Mutating an antibody Fv against a DUF1573 domain-containing protein

The target, a DUF1573 domain-containing protein from Odoribacteraceae, had this sequence, possibly a single domain: MYKIILSLLCILGYSCTAPKPDLVLSTSIYDFGILETNHIYKGAVIIKNAGKGVLKIQAVDPDCSCTDVSVTKKELSAGDTCLLKFIYNTHLKSGKYENYICITANTDSLVHILQINSLVDL

The starting antibody Fv, numbered sequentially along each chain, was: VH: EVQLVESGPGLVKPSETLSLTCTVSRFSSDVEYWTWIRQPPGKGLEWIGGIDDSGSTTYSSWAKSRVTISVDTSKNQFSLKLSSVTAADTAVYYCARARDYYYDDPDEIDLWGQGTLVTVSS VL: DIQMTQSPSSLSASVGDRVTITCQSIKSINFIFVGWYQQKPGKAPKLLIYEIFTLQSGVPSRFSGSGSGTDFTLTISSLQPEDFATYYCAGIYQNQPWITFGQGTKVEIK

Predicted structure:
Amino acid sequence: MYKIILSLLCILGYSCTAPKPDLVLSTSIYDFGILETNHIYKGAVIIKNAGKGVLKIQAVDPDCSCTDVSVTKKELSAGDTCLLKFIYNTHLKSGKYENYICITANTDSLVHILQINSLVDL
Amino acid sequence: EVQLVESGPGLVKPSETLSLTCTVSRFSSDVEYWTWIRQPPGKGLEWIGGIDDSGSTTYSSWAKSRVTISVDTSKNQFSLKLSSVTAADTAVYYCARARDYYYDDPDEIDLWGQGTLVTVSS
Amino acid sequence: DIQMTQSPSSLSASVGDRVTITCQSIKSINFIFVGWYQQKPGKAPKLLIYEIFTLQSGVPSRFSGSGSGTDFTLTISSLQPEDFATYYCAGIYQNQPWITFGQGTKVEIK
Repeated sequence: MYKIILSLLCILGYSCTAPKPDLVLSTSIYDFGILETNHIYKGAVIIKNAGKGVLKIQAVDPDCSCTDVSVTKKELSAGDTCLLKFIYNTHLKSGKYENYICITANTDSLVHILQINSLVDL
Repeated sequence: EVQLVESGPGLVKPSETLSLTCTVSRFSSDVEYWTWIRQPPGKGLEWIGGIDDSGSTTYSSWAKSRVTISVDTSKNQFSLKLSSVTAADTAVYYCARARDYYYDDPDEIDLWGQGTLVTVSS
Repeated sequence: DIQMTQSPSSLSASVGDRVTITCQSIKSINFIFVGWYQQKPGKAPKLLIYEIFTLQSGVPSRFSGSGSGTDFTLTISSLQPEDFATYYCAGIYQNQPWITFGQGTKVEIK
């Protein structure tokens, strides 16, 4: 009787933890393909909160001044979605590029990476 | 508020050129993207092409060989010419505007003309 | 050119019903957004939703957009008499073609 009650409390203990957000990107790699140089390109990926807690997007930081990035919502309820929108400038670019957007959020994995690929002027 | 009005002949003979004009109530100080869409009777929407205020054009793959779009900003007009028409070119033709065009690419269409039916018949 | 695959092609529904229309992006590395349009007989299309989720100004909140992977959905939470129309999705792309339409879904009164 006593050991069964303790086992049930351990099961309930797992379910009693604070609800956690879970940031999911629609893709971890966004491929622009073949682009012209000296041009501005738009892209977007979907951010979903697949967790049970409120997702707070604390920062979005590109690796390059060639990329401008924003989100349409900074807080997502459980199951909610928003857009991560970005503008990619190919000014003076030629060749193959891999660029990154770093998303900082209140998740167990503090940082989430979106990779952006392009082939400019090929 | 901006308004778009299509004008031109409602009947065109096979092998001739379909010619339409869109009159825009005013052009803005920003560069805008103007487009033509058609809809065959009882069928879906089909993008033809578009033009910006500077005269830069884009065309669907089927339209490139047969379509010329031009703009006259002094008359607040842009036009469509479709050469060598057949019965398959019978449709309602719409002129329209993209909701955004400051990244060298247009976004969704937010403003439509009333449409004009063009019939290709002997 | 690339088309969006839209389903169903038609549906019958009653006032108050929840209506769901789906649209699938055919693979393209330049795909960005989905927009949704409403068209009534003899009228031009009207933009309902842009950038997958965002209601156009003046559009009732019973309309919503959602997306997952290559699958996108327009939902009408409680169908009204003025909502009987044909609906089109449109894919928005980099470069040409910048826009491609689905084949449409006719929503009819039951």

The site lay largely on target strands, where K42 and K85 offered positive charge and A44, I46 and L83 offered nonpolar surface. The binder met it with CDR-H3 and all three light-chain CDRs. All structures and binding effects described here were inferred by computation, not observed. Each mutant was compared with the reference, the best design up to that point.

The first mutant changed light-chain F to P at position 31, in CDR-L1, where the backbone had hydrogen-bonded to target Y30. Predicted binding was essentially unchanged, and the reference stayed. In a shifted pose, proline rested on target A44 and light-chain N30 bonded to the target's K42 backbone, perhaps compensating for the lost bond.

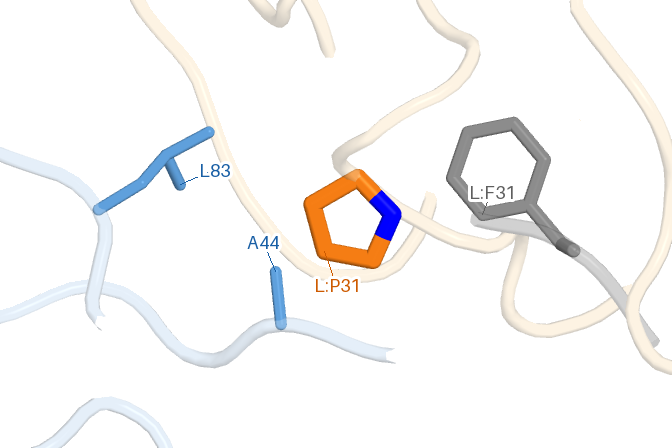
Light-chain F to P at position 31, with the old binder overlaid on the new pose, the old side chain gray, the new one orange and target A44 and L83 blue. These views use one predicted model apiece and draw its polar contacts as dashes; only those that persist from model to model count as bonds in the text.

Next came light-chain I to F at position 32 and N to T at position 95. I32 had lain against target K42 and G43, while N95, in CDR-L3, had grazed target Y41. The pair brought a predicted loss and was dropped. No reliable pose emerged. A ring may have been too bulky against the strand, but the mutations were not separated.

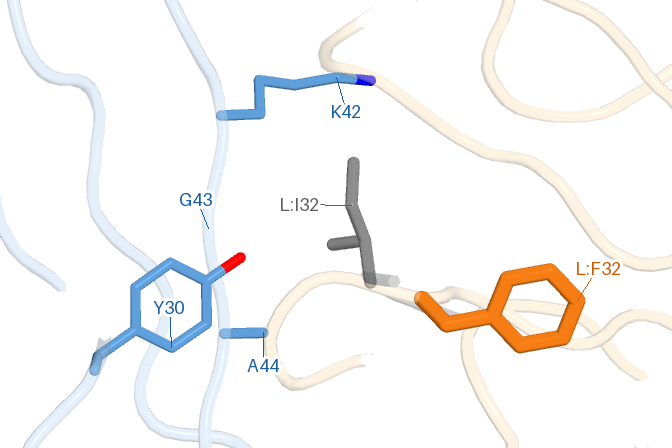
Light-chain I to F at position 32, with target Y30, K42, G43 and A44.

In CDR-H3, heavy-chain D to N at position 104 accompanied D to Y at position 105. D104 had touched target H39, and D105 had met target K42 through packing and a backbone hydrogen bond. The prediction was about even, so the reference stood. N104 had no lasting contact, but Y105 kept both interactions, plausibly because a backbone bond can survive a change of side chain.

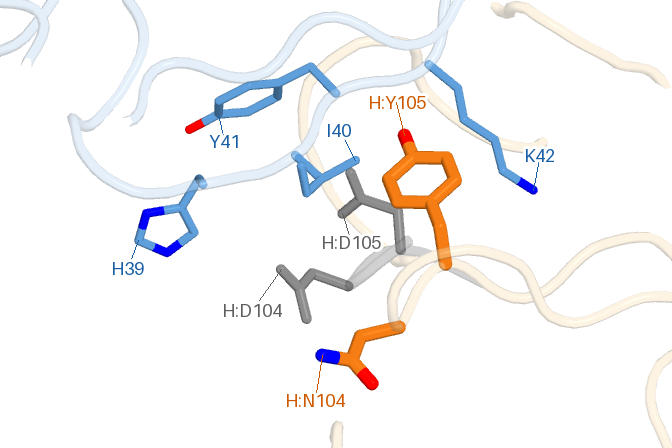
Heavy-chain D to N at position 104 and D to Y at position 105, with target H39, I40, Y41 and K42.

Light-chain E to Y at position 51, in CDR-L2, replaced a salt-bridge partner of target K85. A large predicted loss followed, and the glutamate stayed. The mutant could not be placed with confidence. Losing the negative charge beside the lysine was a likely cause, though the ring's bulk could also have mattered.

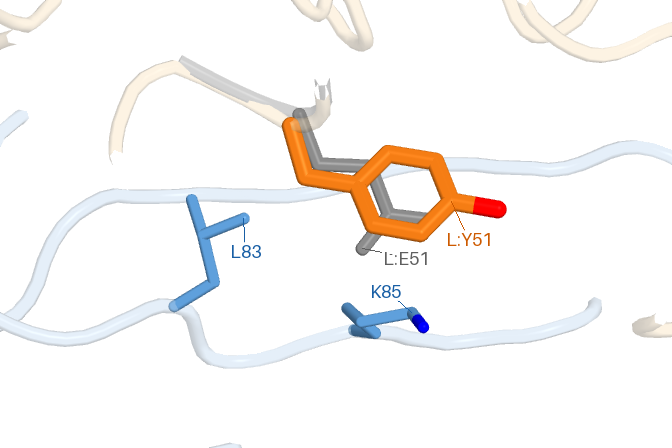
Light-chain E to Y at position 51, overlaid on the earlier pose, with target L83 and K85.

Light-chain F to L at position 33 altered a CDR-L1 residue that had pressed on target A44 and L83. This gave a predicted gain and became the reference. Leucine only brushed L83, but the pose shifted and light-chain F31 settled onto A44 and L83. The smaller side chain probably made room for its neighbor to cover that nonpolar patch.

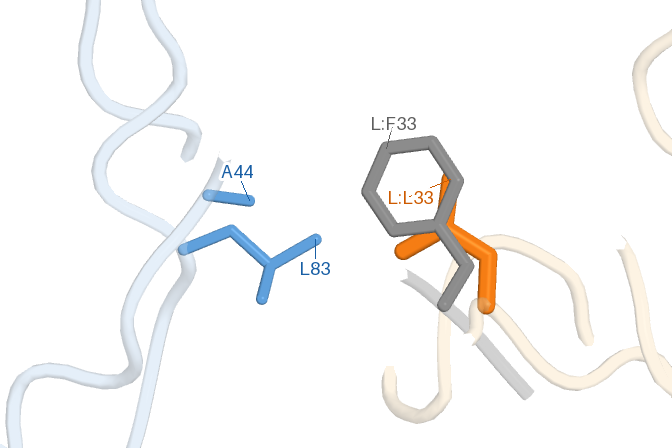
Light-chain F to L at position 33, with target A44 and L83.

The following mutant combined light-chain N to L at position 30 with F to Y at position 53. N30 had skimmed target Y30, whereas F53, in CDR-L2, had covered target I46, T81, C82 and L83. The predicted loss was large, and neither was kept. Without a trustworthy pose, the damage could not be traced to particular contacts.

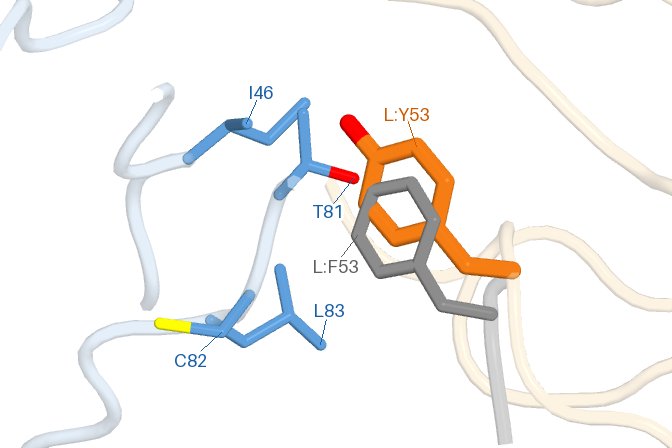
Light-chain F to Y at position 53, with target I46, T81, C82 and L83.

Light-chain I to L at position 29 was paired with I to K at position 52. These isoleucines had lightly touched target D31 and I46, respectively. The mutant was discarded after a large predicted loss. It had no dependable pose. A charge beside nonpolar I46 may have been costly, although the leucine could have contributed.

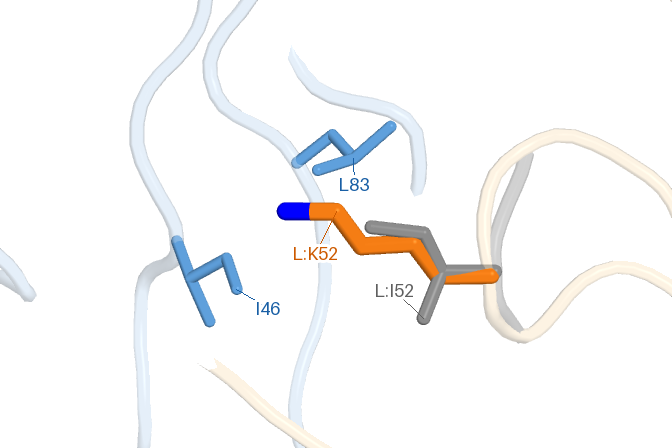
Light-chain I to K at position 52, overlaid on the earlier pose, with target I46 and L83.

Light-chain F to P at position 31 returned, now with N to G at position 95. In this reference, F31 had lain across target Y30, A44, I46 and L83, and N95 had touched target Y41 and K42 and bonded to the K42 backbone. The result was a predicted loss, leaving the reference in place. The pose moved, proline touched only A44, and glycine made no stable contact. Either reduction in contact could have been responsible.

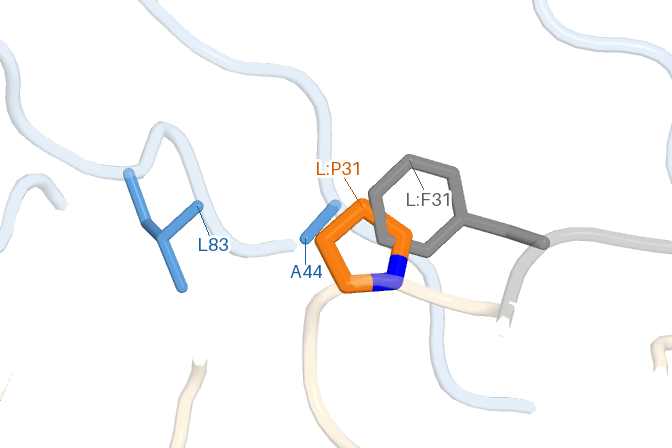
Light-chain F to P at position 31, with the old binder overlaid on the new pose and target A44 and L83 drawn.

Light-chain F to Y at position 53 was then tested alone, replacing the ring on target I46, T81, C82 and L83. It produced a predicted loss and was set aside. Tyrosine kept most of those contacts but not C82. Its hydroxyl probably suited this largely nonpolar patch poorly, which may also partly explain the earlier pair containing it.

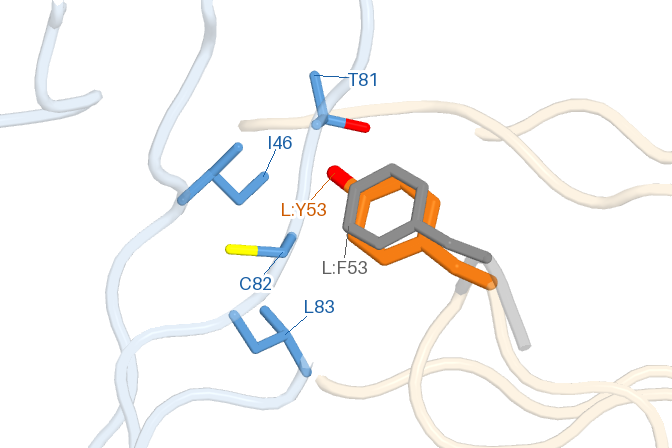
Light-chain F to Y at position 53 as a single mutation, with target I46, T81, C82 and L83.

Heavy-chain Y to D at position 102 came with light-chain F to P at position 31. Y102, in CDR-H3, had hydrogen-bonded to target S70 and leaned on target K85, while F31 had covered target Y30, A44, I46 and L83. A predicted gain made this the reference. In a shifted pose, D102 formed a salt bridge with K85, proline had no persistent contact, and light-chain I32 lay against target K42 and G43. The charge pairing was a plausible reason, since proline had brought no gain before, but the aspartate was never tested alone.

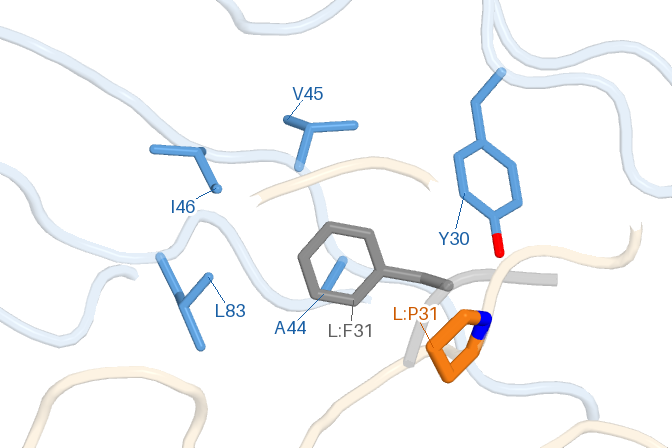
Light-chain F to P at position 31, with target Y30, A44, V45, I46 and L83.

Light-chain Q to S at position 94 shortened a CDR-L3 residue that had touched target K42 and hydrogen-bonded to its backbone. The glutamine was retained, because the mutant showed a predicted loss. Serine merely grazed target F32, Y41 and K42, and was probably too short to reach the backbone.

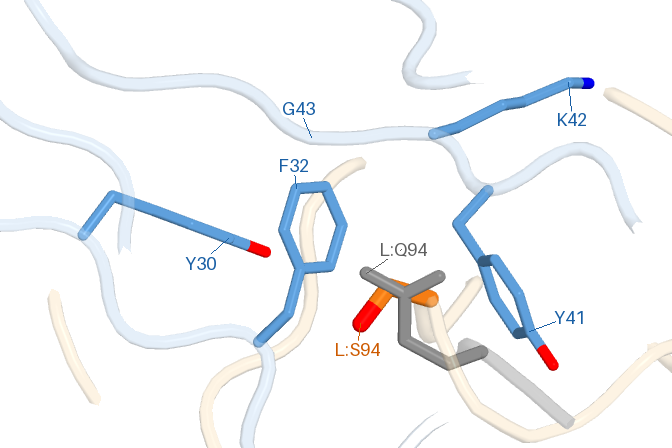
Light-chain Q to S at position 94, with target Y30, F32, Y41, K42 and G43.

Heavy-chain Y to G at position 103 was combined with light-chain L to F at position 33. Y103 had rested on target K85 and I87, and L33 had brushed target A44 and L83. Together they gave a predicted loss and were not carried forward. The pose shifted, leaving glycine only just touching target I40 and K42, and F33 against K42. Stripping away a packing side chain and undoing the earlier leucine mutation could each have hurt.

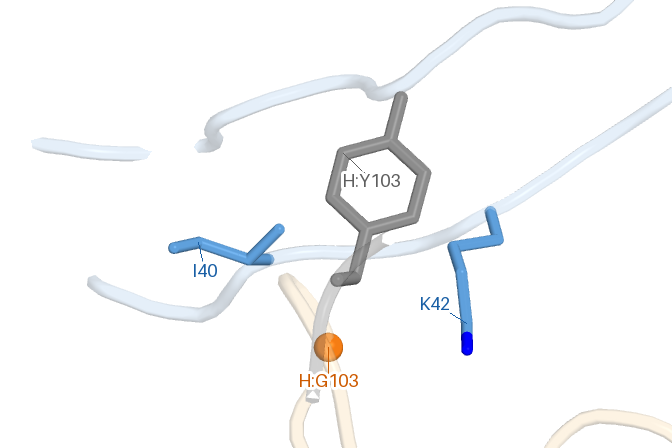
Heavy-chain Y to G at position 103, with the old binder overlaid on the new pose and target I40 and K42 drawn.

Another mutant carried heavy-chain D to S at position 30 and Y to L at position 103. D30, in CDR-H1, had made no consistent target contact, and Y103 had rested on target K85 and I87. The outcome was a predicted gain, and the reference took both. S30 stayed off the target, but L103 nestled against target D68, V69, S70, K85, F86 and I87, with a backbone hydrogen bond to S70. Heavy-chain D102 and D105 gained backbone bonds with target K85. A compact, branched side chain probably let the loop sit closer to the strands, though the serine's share was unresolved.

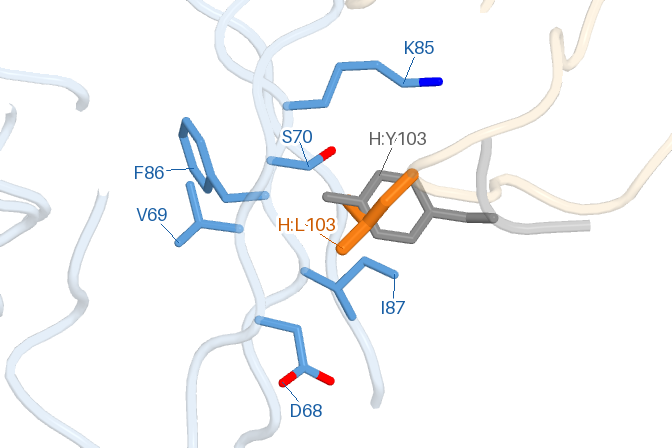
Heavy-chain Y to L at position 103, with target D68, V69, S70, K85, F86 and I87.

Heavy-chain D to S at position 52 accompanied Y to I at position 101. D52, in CDR-H2, had lacked regular target contact, whereas Y101 had touched target K42, K85 and I87 and bonded to the target's G43 backbone. With a predicted loss, the reference held. Neither new residue engaged the target steadily, and heavy-chain D102 and L103 also lost contacts. The tyrosine may have braced the loop with a reach and polar tip that isoleucine lacked.

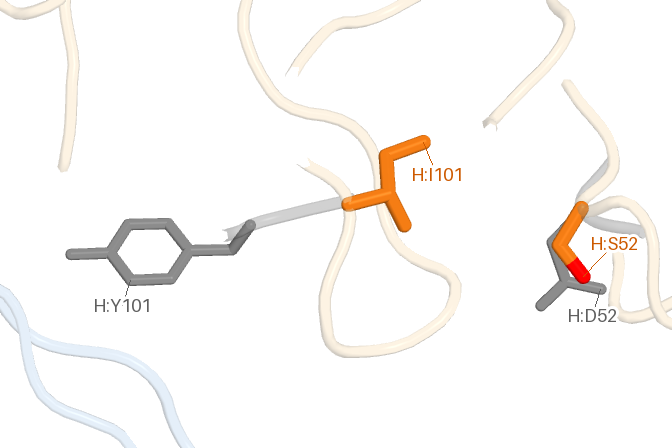
Heavy-chain Y to I at position 101 and D to S at position 52, with the old binder overlaid on the new pose and no target residue near enough to draw.

Light-chain I to K at position 29 changed a residue that by now had no lasting target contact. It led to a predicted loss and was left out. Lysine made no stable contact either, while heavy-chain D107 switched its salt bridge from target K42 to K85. The contacts did not clearly explain the result.

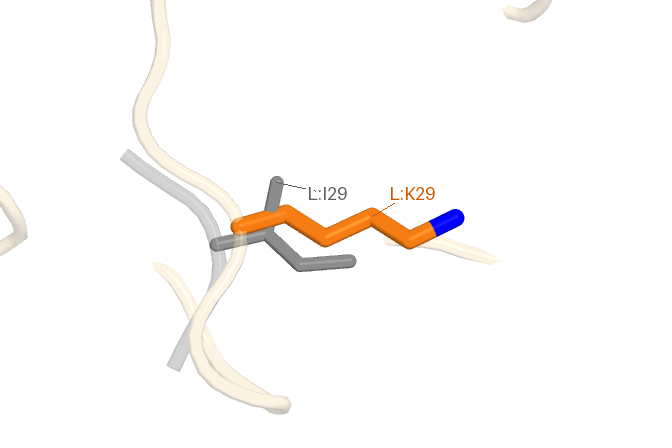
Light-chain I to K at position 29, with no target residue near enough to draw.

Heavy-chain L to M at position 103 was joined by light-chain L to K at position 33. L103 had fitted against target D68 to S70 and K85 to I87, and L33 had skimmed target A44 and L83. A large predicted loss left the reference unchanged. No convincing pose was found. Methionine may have fitted less snugly, or lysine may have been unwelcome on nonpolar surface near the target's own lysines.

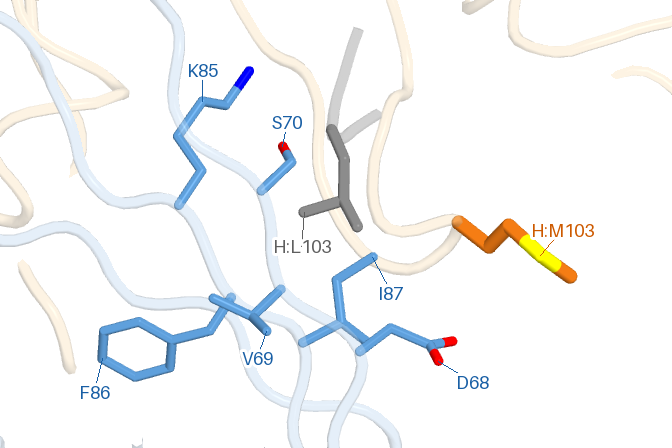
Heavy-chain L to M at position 103, overlaid on the earlier pose, with target D68, V69, S70, K85, F86 and I87.

The best design therefore carried heavy-chain S30, D102 and L103 with light-chain P31 and L33. It showed a large predicted gain over the start, with an interface modelled at moderate confidence.

Its sequence was: VH: EVQLVESGPGLVKPSETLSLTCTVSRFSSSVEYWTWIRQPPGKGLEWIGGIDDSGSTTYSSWAKSRVTISVDTSKNQFSLKLSSVTAADTAVYYCARARDYDLDDPDEIDLWGQGTLVTVSS VL: DIQMTQSPSSLSASVGDRVTITCQSIKSINPILVGWYQQKPGKAPKLLIYEIFTLQSGVPSRFSGSGSGTDFTLTISSLQPEDFATYYCAGIYQNQPWITFGQGTKVEIK

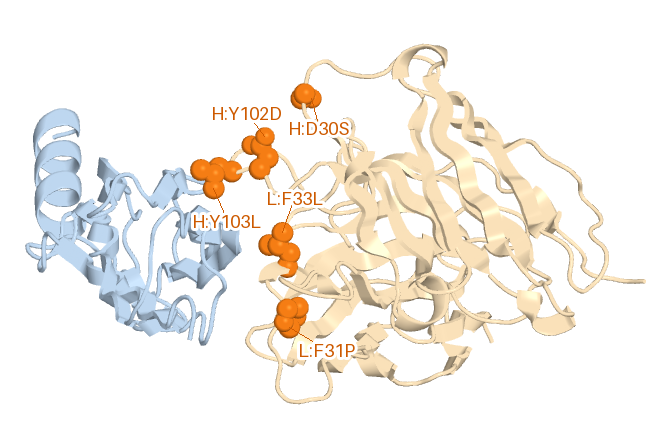
The final complex, with the target pale blue, the binder pale orange and side chains that differ from the start as orange spheres.

The predictions favored a CDR-H3 held close to the target strands, with heavy-chain Y101 reaching target G43, leucine at heavy-chain 103 lying between target S70 and I87, and backbone bonds from heavy-chain D102 and D105 to target K85. They favored acidic partners for the target's lysines, light-chain E51 for K85 and heavy-chain D107 for K42. On the light chain, they also favored a long polar Q94 for the target's K42 backbone, aliphatic I32 and I52, leucine over phenylalanine at position 33, and F53 on target I46 and L83. They argued against replacing light-chain E51 with a ring, adding a hydroxyl to F53 or shortening Q94. Every mutant that introduced a light-chain lysine also gave a predicted loss, although only position 29 was tested alone.